# Tuning a minibinder against a plant dioxygenase

The target is an Fe2OG dioxygenase domain-containing protein from Solanoideae, possibly a single domain of it. The site is an exposed strand and the helical surface beside it.

Target sequence: MCSLKIYEKLQFWPQNPECFREVFEECINNLNLLSVSLLKAMATSLNVDENCFLDQCGERRTMVARFNFYPLCPRPDVVLGVKPHADGSAITILLQDKEVEGFQVLKDDQWFRVPAVPYGFLVIVGDQVEIMSNGIFKSPVHRVVMNAERERNTLAAFISPDTDVGIGPVEKLINEERPRVYKDVKNYVEHFFQYYQQGRRPIEAAMI

Starting 72-residue binder: MNRYYLADLIKGRSVSIDIYIFKDKDGNEVLLAQIFYDDDDDDEPDPRWFKIEEDENGRLVFTEIDEDEVPL

Co-folded model of the target and the binder:
């Protein structure tokens, strides 16, 4: 229930700055607890130890909170809010705008809109969980479109492994039916960012 | 040192703001913002760094800092 109040306050942040630090810190604490639960559930769903992904993230795993402010756009047909990409995180938790959609996922060369669900979280698999799961979980390419009549505001939490530790496919997820598909990598986002510039997915540089 | 309120920073463009929490040498939590602006012709926005504080009315004030001043 605290998360619903926090969501409402953060949704109107430029217009309602009251107690921002307290509200923001409570939000981050709740998102951190959720991220731990999600990573454990994802590992358990693959019949591996629940801490497999968390242990690879390390004690100093990070959470970056990103507020996105998208103004109304007269030309949503030619201007994107964010160009197509996959996330370099382990997972991303997105608090969408309550009313205005804009997040779209690429699947089979088609873009699918993801409707705004009031007070819902959108959980996105990042490249580093794709690597740790040996490709069982897929990090989707997604984009953000603009809206001609309404602004859209979101909050994303990016959860990433400690840059000083390496991550790689969990050994129990490698077998004859699913041979190893990814290298071990360290400081994934910084080392692979330049492939994004070339129109390639950074995760391609981590493939064997 | 340039100081701004949030509304001054988000006017007229798509803006992304990354918020970081760290502890200074005295153990106090300090908020930092990294602000990215979209450019229609540039896919790599130039980020700007700010320290976030509250003024006497509880409003957030963004004080721009150099990248060299960003704690690690």
């Amino acid at each position: 229930m605290c998360s619903l109040k926090i969501y409402e306050k953060l949704q109107f942040w430029p217009q309602n700055p009251e107690c921002f630090r307290e509200v923001f810190e409570e939000c981050i604490n709740n998102l951190n607890l959720l991220s731990v639960s999600l990573l454990k559930a994802m590992a358990t769903s693959l019949n591996v130890d629940e801490n497999c992904f968390l242990d690879q993230c390390g004690e100093r795993r990070t959470m970056v909170a990103r507020f996105n402010f998208y103004p109304l756009c007269p030309r949503p047909d030619v201007v994107l809010g964010v160009k197509p990409h996959a996330d370099g995180s382990a997972i991303t938790i997105l608090l969408q705008d309550k009313e205005v959609e804009g997040f779209q996922v690429l699947k089979d060369d088609q873009w699918f809109r993801v409707p705004a669900v009031p007070y819902g979280f959108l959980v996105i698999v990042g490249d580093q969980v794709e690597i740790m799961s040996n490709g069982i979980f897929k990090s989707p390419v997604h984009r953000v479109v603009m809206n001609a009549e309404r602004e859209r505001n979101t909050l994303a939490a990016f959860i990433s492994p400690d840059t000083d530790v390496g991550i790689g496919p969990v050994e129990k997820l490698i077998n004859e039916e699913r041979p190893r598909v990814y290298k071990d990598v360290k400081n994934y986002v910084e080392h692979f960012f330049q492939y994004y510039q070339q129109g390639r997915r950074p995760i391609e540089a981590a493939m064997i | 040192m340039n100081r701004y309120y949030l509304a001054d920073l988000i006017k007229g463009r798509s803006v992304s703001i990354d918020i970081y929490i760290f502890k200074d040498k005295d153990g106090n939590e300090v908020l930092l913002a990294q602000i990215f602006y979209d450019d229609d012709d540039d896919d790599e926005p130039d980020p700007r760094w700010f320290k976030i504080e509250e003024d006497e009315n509880g409003r957030l004030v963004f004080t721009e800092i150099d990248e060299d001043e960003v704690p690690l």

The binder's second strand pairs with the target strand through backbone hydrogen bonds to Ala65, Phe67 and Phe69. Nearby binder side chains cover the target's Trp13, Pro14, Phe20 and Phe24.

All structures and binding changes here are computed predictions, not experimental observations. Each mutant is made from, and compared with, the best design so far: the incumbent. Changes always refer to binder residues.

## Mutant 1

Ser16Pro/Ile17Leu/Asp18Leu/Glu54Arg sharply decreases predicted affinity, and no reliable pose emerges. Three changes fall in the pairing strand. Proline suits strands poorly, and leucine cannot reproduce Asp18's salt bridge to target Arg66. Either could contribute.

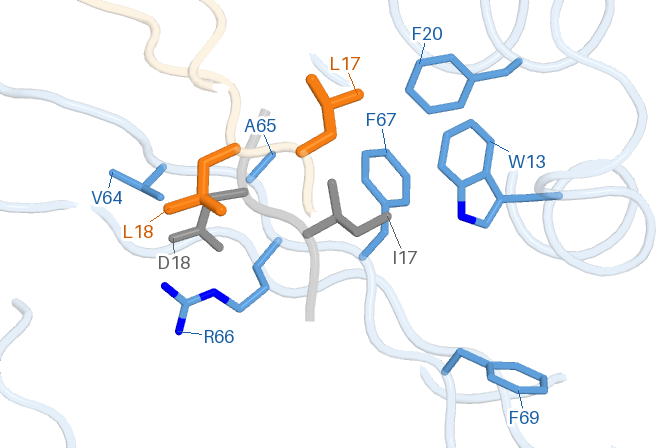
Ile17Leu and Asp18Leu near target Arg66, Phe67 and Phe69, with old side chains gray, new ones orange and target residues blue. These views use one predicted model apiece and draw its polar contacts as dashes; the text follows the consensus of the predictions, so the two can differ.

## Mutant 2

Ser16Met/Ile21His/Glu54Gln/Leu60Val is expected to be a weaker binder. Met16 loses serine's hydrogen bond to target Asn68. His21 trades packing on target Phe24 for a hydrogen bond to target Glu25, and the shorter Val60 touches target Pro17 instead of Trp13. The new contacts apparently do not repay the losses.

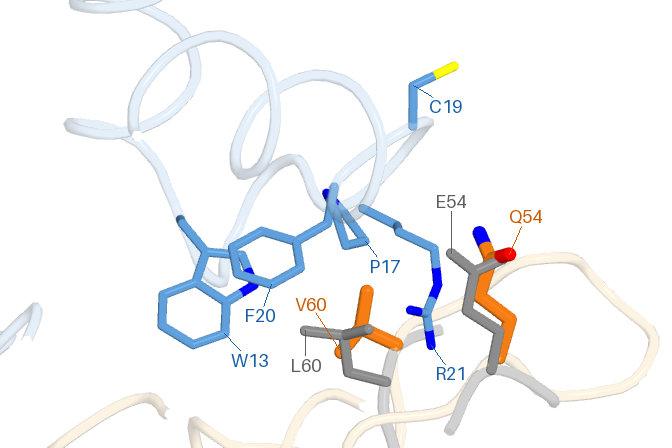
Leu60Val and Glu54Gln beside target Trp13, Pro17, Phe20 and Arg21.

## Mutant 3

With Asp18Glu alone, the modelled interaction gets much weaker. Aspartate lies against target Val64 and Arg66, forming a salt bridge with the latter. Glutamate keeps the charge and adds just one methylene, yet the binder cannot be placed with confidence. This suggests that the acid's reach matters.

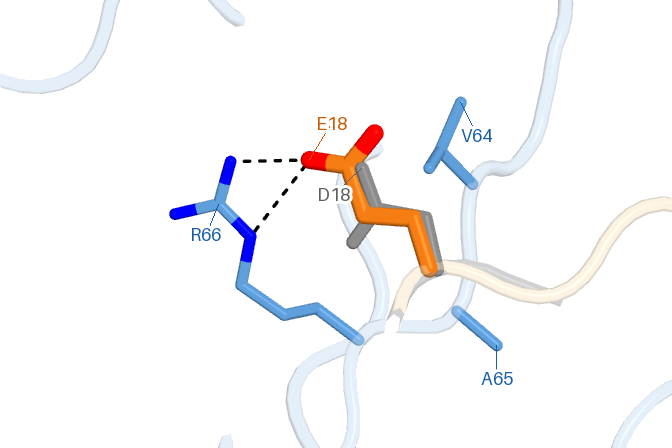
Asp18Glu beside target Val64, Ala65 and Arg66.

## Mutant 4

Ile21Leu/Phe36Asn/Asp43Glu/Glu44Asn leaves predicted affinity about unchanged, so the incumbent stays. Leu21 rests on target Glu25 instead of Phe24. In a binder loop, Glu43 gives up the salt bridge to target Lys83, while Asn44 gains a hydrogen bond to target Gln197. These effects may be small or may cancel.

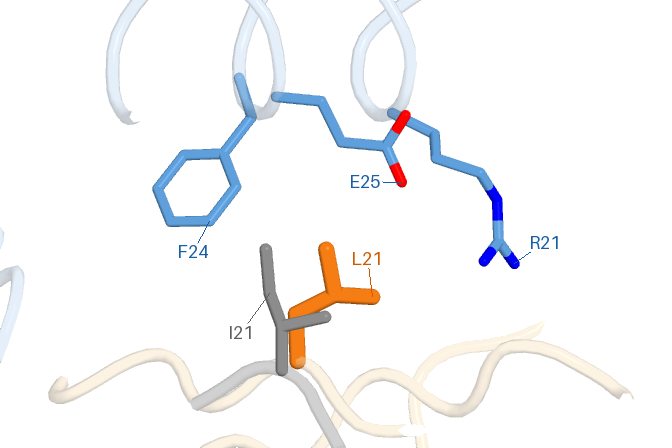
Ile21Leu among target Arg21, Phe24 and Glu25.

## Mutant 5

Ile17Leu/Tyr20Phe/Tyr37Phe/Glu54Arg is inferior by the score. Leu17 keeps the backbone bond to target Phe67, but its side chain moves from Phe69 to Trp13 and Phe67. Arg54 gains a hydrogen bond to the backbone of target Pro17, and neither new phenylalanine makes lasting contact. Losing isoleucine, whose β-branched shape favors strands, is one possible cause.

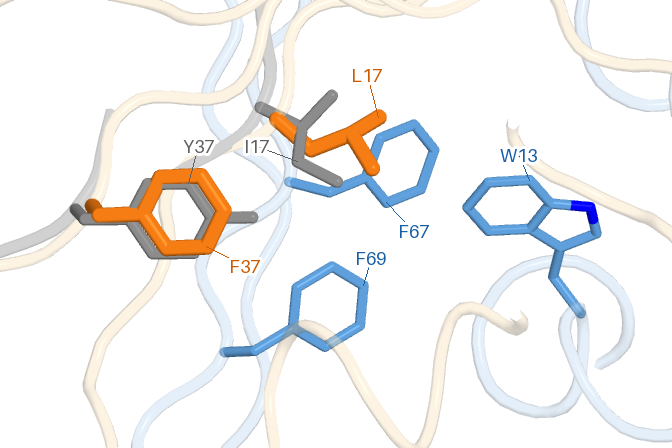
Ile17Leu and Tyr37Phe, shown with target Trp13, Phe67 and Phe69.

## Mutant 6

Leu6Phe/Ile17Glu/Leu31Trp/Leu60His is expected to hurt greatly, and its pose is uncertain. Binder Leu6, Ile17 and Leu60 together covered target Trp13, Phe20 and Phe69, while Leu31 lay against Arg21. Placing a charge and several bulky rings on this largely hydrophobic surface probably spoils the fit, though no single change can be blamed.

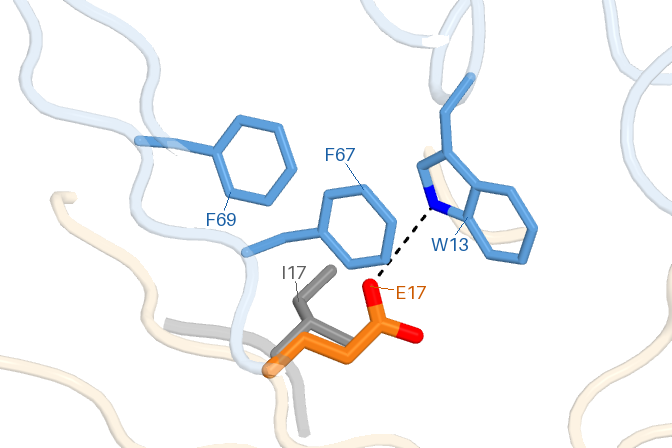
Ile17Glu near target Trp13, Phe67 and Phe69.

## Mutant 7

Predicted affinity falls steeply with Asp18Lys, which yields no dependable pose. A positive side chain replaces the salt-bridge partner of target Arg66, so repulsion is plausible. Taken with the glutamate result, this suggests that the position needs both negative charge and short length.

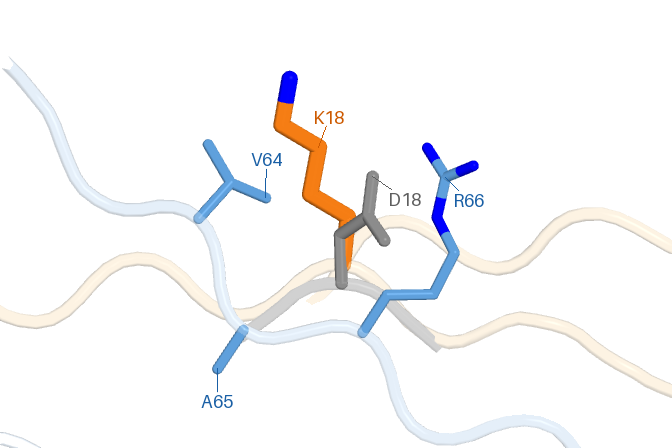
Asp18Lys laid onto the incumbent's pose, beside target Val64, Ala65 and Arg66.

## Mutant 8

Ser14Asn is expected to be a stronger binder and becomes the incumbent. In the loop before the pairing strand, serine only grazed the target. Asparagine packs against target Tyr70 and hydrogen-bonds to the backbone of Gly81, so its longer, polar side chain seems to anchor this end of the strand. Binder Ile21 also picks up contact with target Glu25.

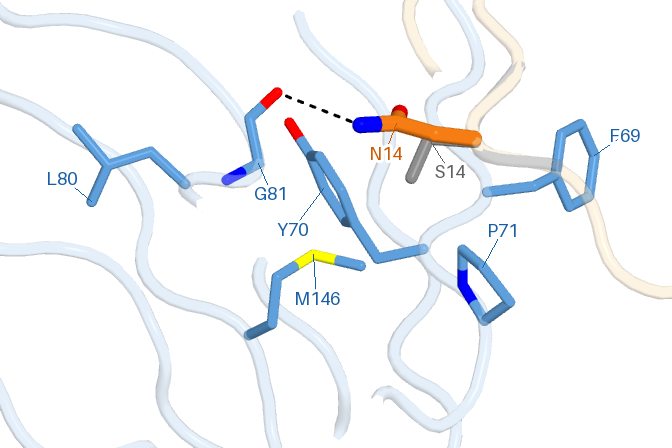
Ser14Asn among target Phe69, Tyr70, Pro71 and Gly81.

## Mutant 9

Ile10Phe makes the modelled interaction far weaker. From the binder's helix, phenylalanine touches target Pro14 and Phe69 just as isoleucine did, and binder Asn14 and Tyr20 even gain contacts. The ring may be too bulky, but the contacts do not explain the drop.

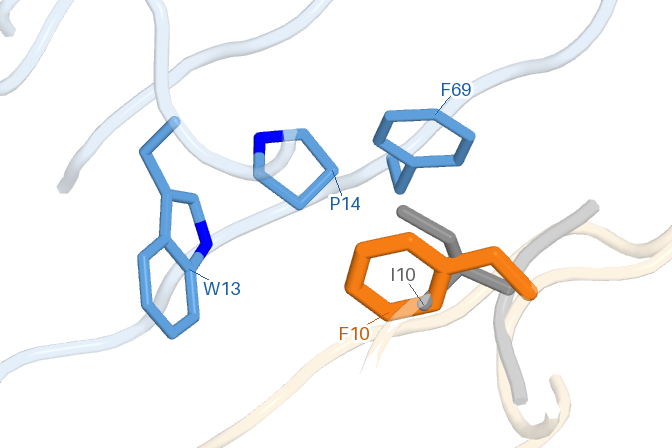
Ile10Phe beside target Trp13, Pro14 and Phe69.

## Mutant 10

Ile10Ala/Arg13Lys/Ser16Asn/Glu29Phe is markedly inferior by the score. Ala10 no longer reaches target Phe69, Asn16 loses the hydrogen bond to target Asn68, and binder Asn14 lets go of Gly81. Phe29 gains packing on target Glu25, Ile28 and Asn29, which seemingly cannot make up for the losses along the strand.

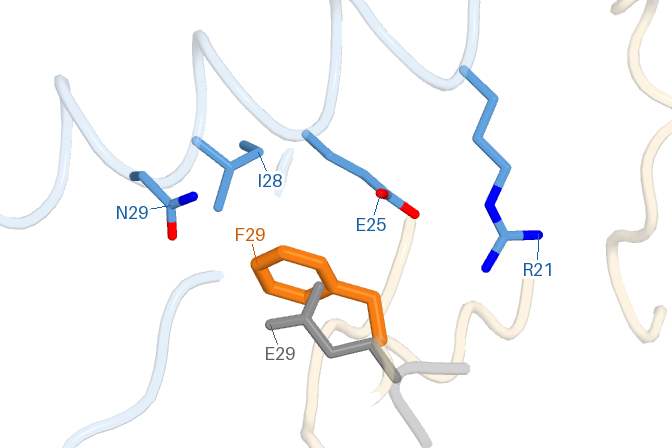
Glu29Phe near target Arg21, Glu25, Ile28 and Asn29, with the old binder laid onto the new pose.

## Mutant 11

Ser16Thr/Lys25Glu/Glu29Asp/Leu60Pro is expected to make little difference and is not kept. Thr16 preserves the hydrogen bond to target Asn68, and Asp29 still puts a negative charge near target Glu25. Pro60 holds on to target Phe20 but exchanges Trp13 for Asn16, so leucine's contact with Trp13 appears dispensable in this combination.

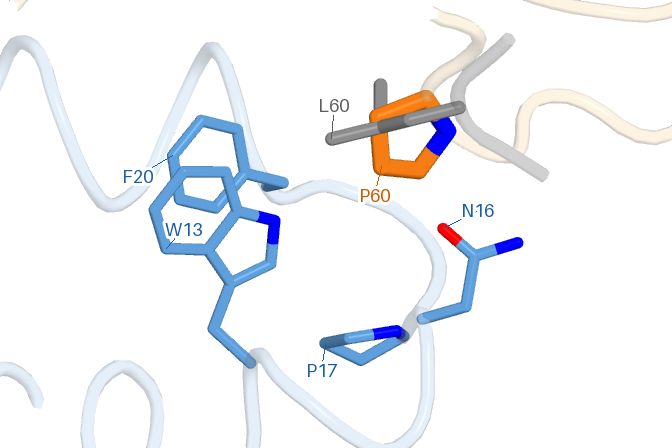
Leu60Pro beside target Trp13, Asn16, Pro17 and Phe20.

## Mutant 12

Asn14Ser/Phe36Leu/Asp38Phe/Arg59Ser causes a large decrease in predicted affinity. Returning to serine removes the packing on target Tyr70 and the bond to Gly81. That agrees with mutant 8, but this loss exceeds that gain, so the other changes may contribute despite barely contacting the target.

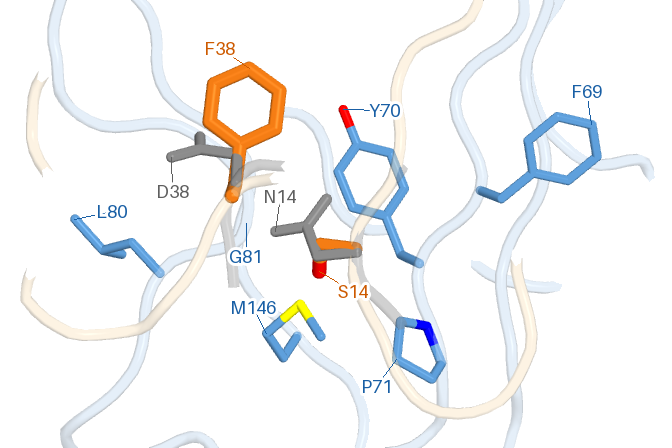
Asn14Ser and Asp38Phe, shown with target Tyr70, Pro71 and Gly81.

## Mutant 13

The modelled interaction holds about steady with Glu54Asp, and the incumbent stays. Glutamate, in the binder's fourth strand, had no persistent target contact, and aspartate only brushes target Arg21. Unlike at position 18, the acid's length seems unimportant here.

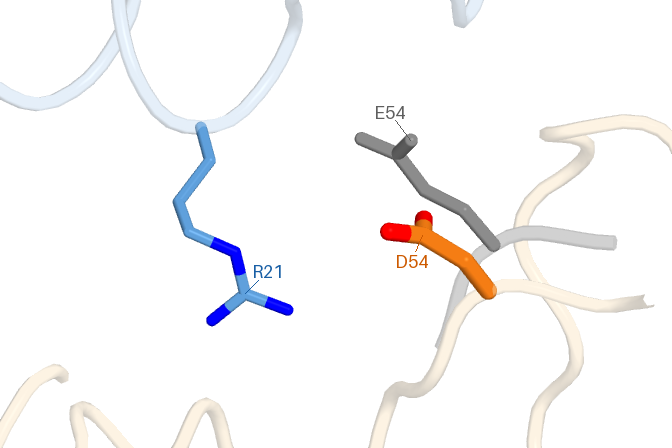
Glu54Asp near target Arg21.

## Mutant 14

Ser16His/Ile19Met/Ile21Lys/Phe36Tyr roughly ties the incumbent by the score and is set aside. His16 retains the hydrogen bond to target Asn68 and adds packing on Tyr70. Met19 keeps target Phe24 and Phe67 but loses Trp13 and Phe20. Lys21 leaves Phe24 and forms no salt bridge with nearby target Glu25.

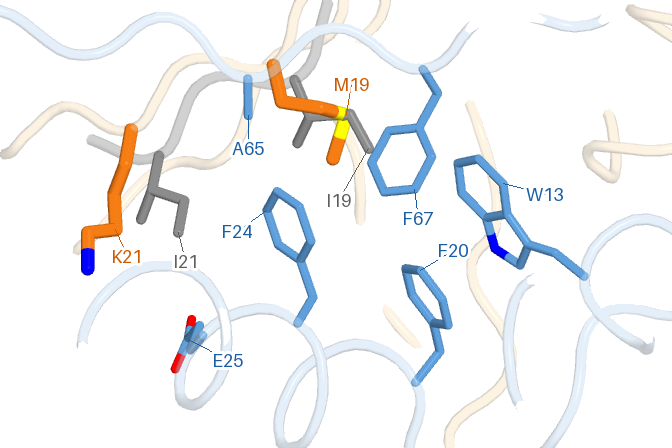
Ile19Met and Ile21Lys beside target Phe20, Phe24, Glu25 and Phe67.

## Mutant 15

Ile19Val/Glu29Ser/Val30Ala/Glu54Asp increases predicted affinity, and all four changes pass into the new incumbent. Val19 gives up target Trp13 and Phe20 but keeps Phe24, Phe67 and the backbone bond to Ala65. Ser29 loses a backbone hydrogen bond to target Arg21 but removes the like charge near target Glu25. Ala30 and Asp54 make no lasting contact. Since Glu54Asp alone was neutral, a better fit or less repulsion may be responsible, but the two cannot be separated.

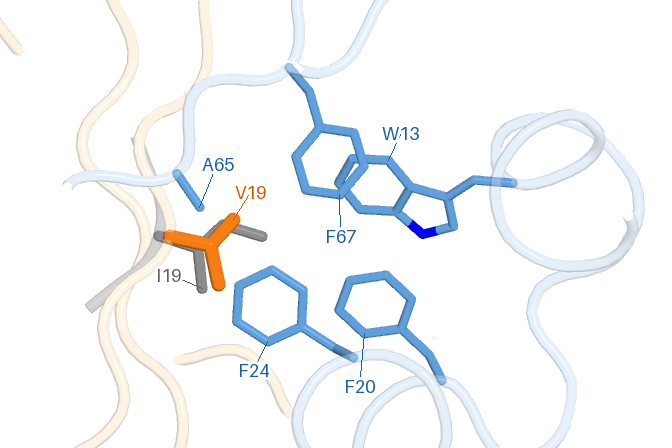
Ile19Val among target Trp13, Phe20, Phe24, Ala65 and Phe67.

## Mutant 16

Ser16Ala/Val19Ala/Asp40Leu/Phe62Met is expected to hurt, and the pose shifts. Ala16 cannot hydrogen-bond to target Asn68, and Met62 loses phenylalanine's packing on target Trp13. Ala19 still touches target Phe24 and Phe67, though with less hydrophobic surface to offer. Any of these could loosen the interface.

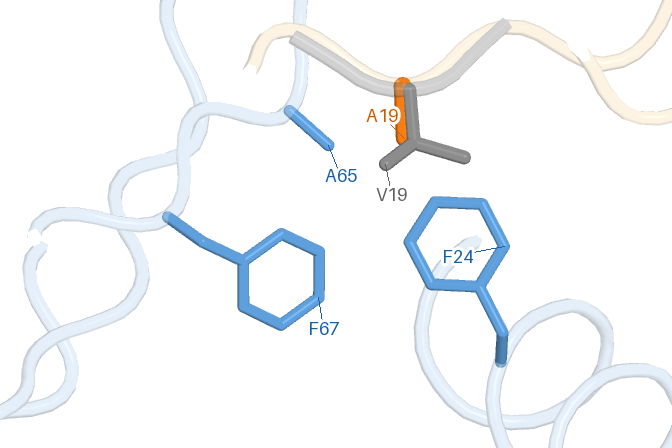
Val19Ala beside target Phe24, Ala65 and Phe67.

## Mutant 17

With Asp8Glu/Ser16Thr/Val19Ile/Asp40Ser, the modelled interaction gets weaker. Thr16 keeps serine's contacts, and positions 8 and 40 stay clear of the target. Ile19 regains target Trp13 and a few contacts appear elsewhere, but binder Asn14, Ile21 and Leu31 lose target Tyr70, Glu25 and Phe20, respectively. This hints that valine lets the binder sit better, without isolating the effect.

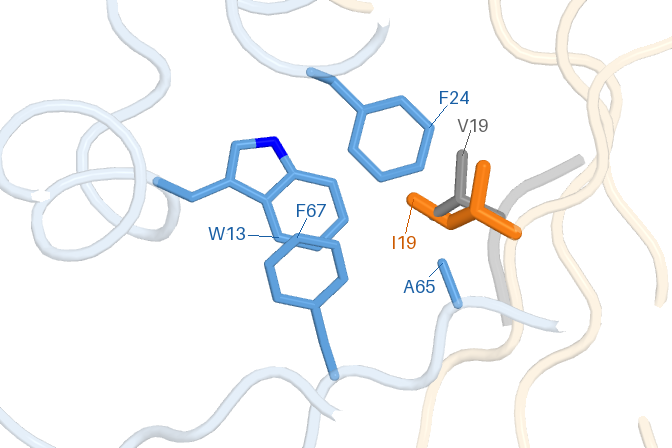
Val19Ile beside target Trp13, Phe24, Ala65 and Phe67.

## Mutant 18

Asn14Leu/Asp18Leu/Tyr20Val/Ile21Phe is expected to be a much weaker binder, with no trustworthy pose. The leucines can supply neither the side-chain hydrogen bond to target Gly81 nor the salt bridge to Arg66. Losing both polar anchors is a likely cause, although extra bulk at position 21 may add to it.

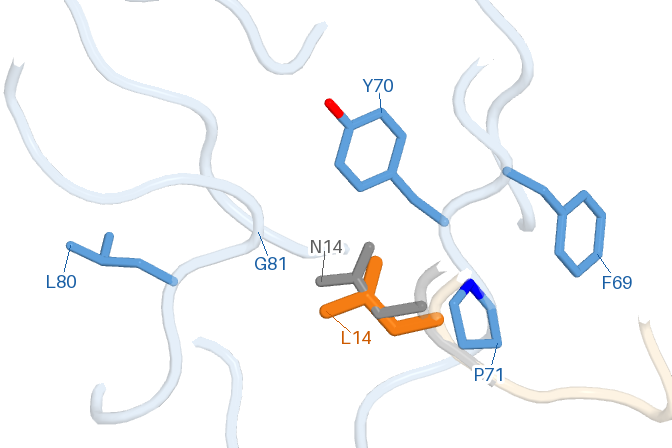
Asn14Leu near target Phe69, Tyr70, Pro71 and Gly81.

## What this target wants

The best design is mutant 15, which carries Ser14Asn/Ile19Val/Glu29Ser/Val30Ala/Glu54Asp. It has a confidently modelled interface and is predicted to bind much more strongly than the start.

Final sequence: MNRYYLADLIKGRNVSIDVYIFKDKDGNSALLAQIFYDDDDDDEPDPRWFKIEDDENGRLVFTEIDEDEVPL

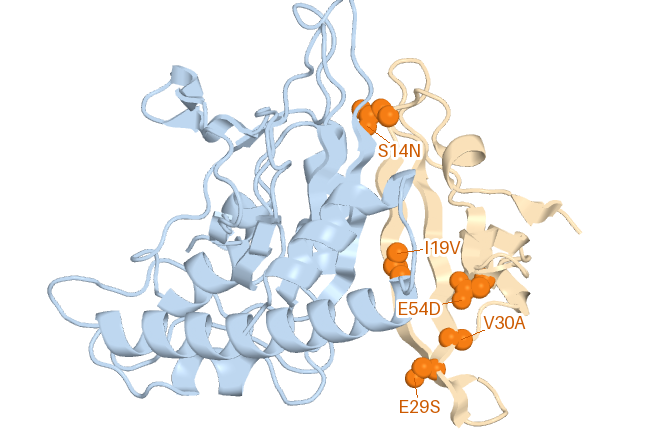
The final complex, with the target pale blue, the binder pale orange and side chains that differ from the start as orange spheres.

The predictions favor a binder strand that pairs through residues 15, 17 and 19 with target Phe69, Phe67 and Ala65. Its clearest requirement is aspartate at 18, facing target Arg66. Asparagine at 14 adds an anchor to target Tyr70 and Gly81. At 16, serine's hydrogen bond to target Asn68 looks worth keeping, and threonine or histidine can also supply it.

Against the target's aromatic patch, the predictions favor moderately sized aliphatic side chains: isoleucine at 10 and 17 and, more tentatively, valine at 19. Binder Leu6, Leu31, Leu60 and Phe62 complete the cover over target Trp13, Phe20 and Phe24, though none is tested alone. Position 21 appears more tolerant, and a small neutral residue at 29 may suit its neighbor, target Glu25.

The changes to avoid are a longer, neutral or positive side chain at 18, phenylalanine at 10 and a return to serine at 14. Proline in the pairing strand and charge at 17 are also suspect, although the evidence comes only from combined changes.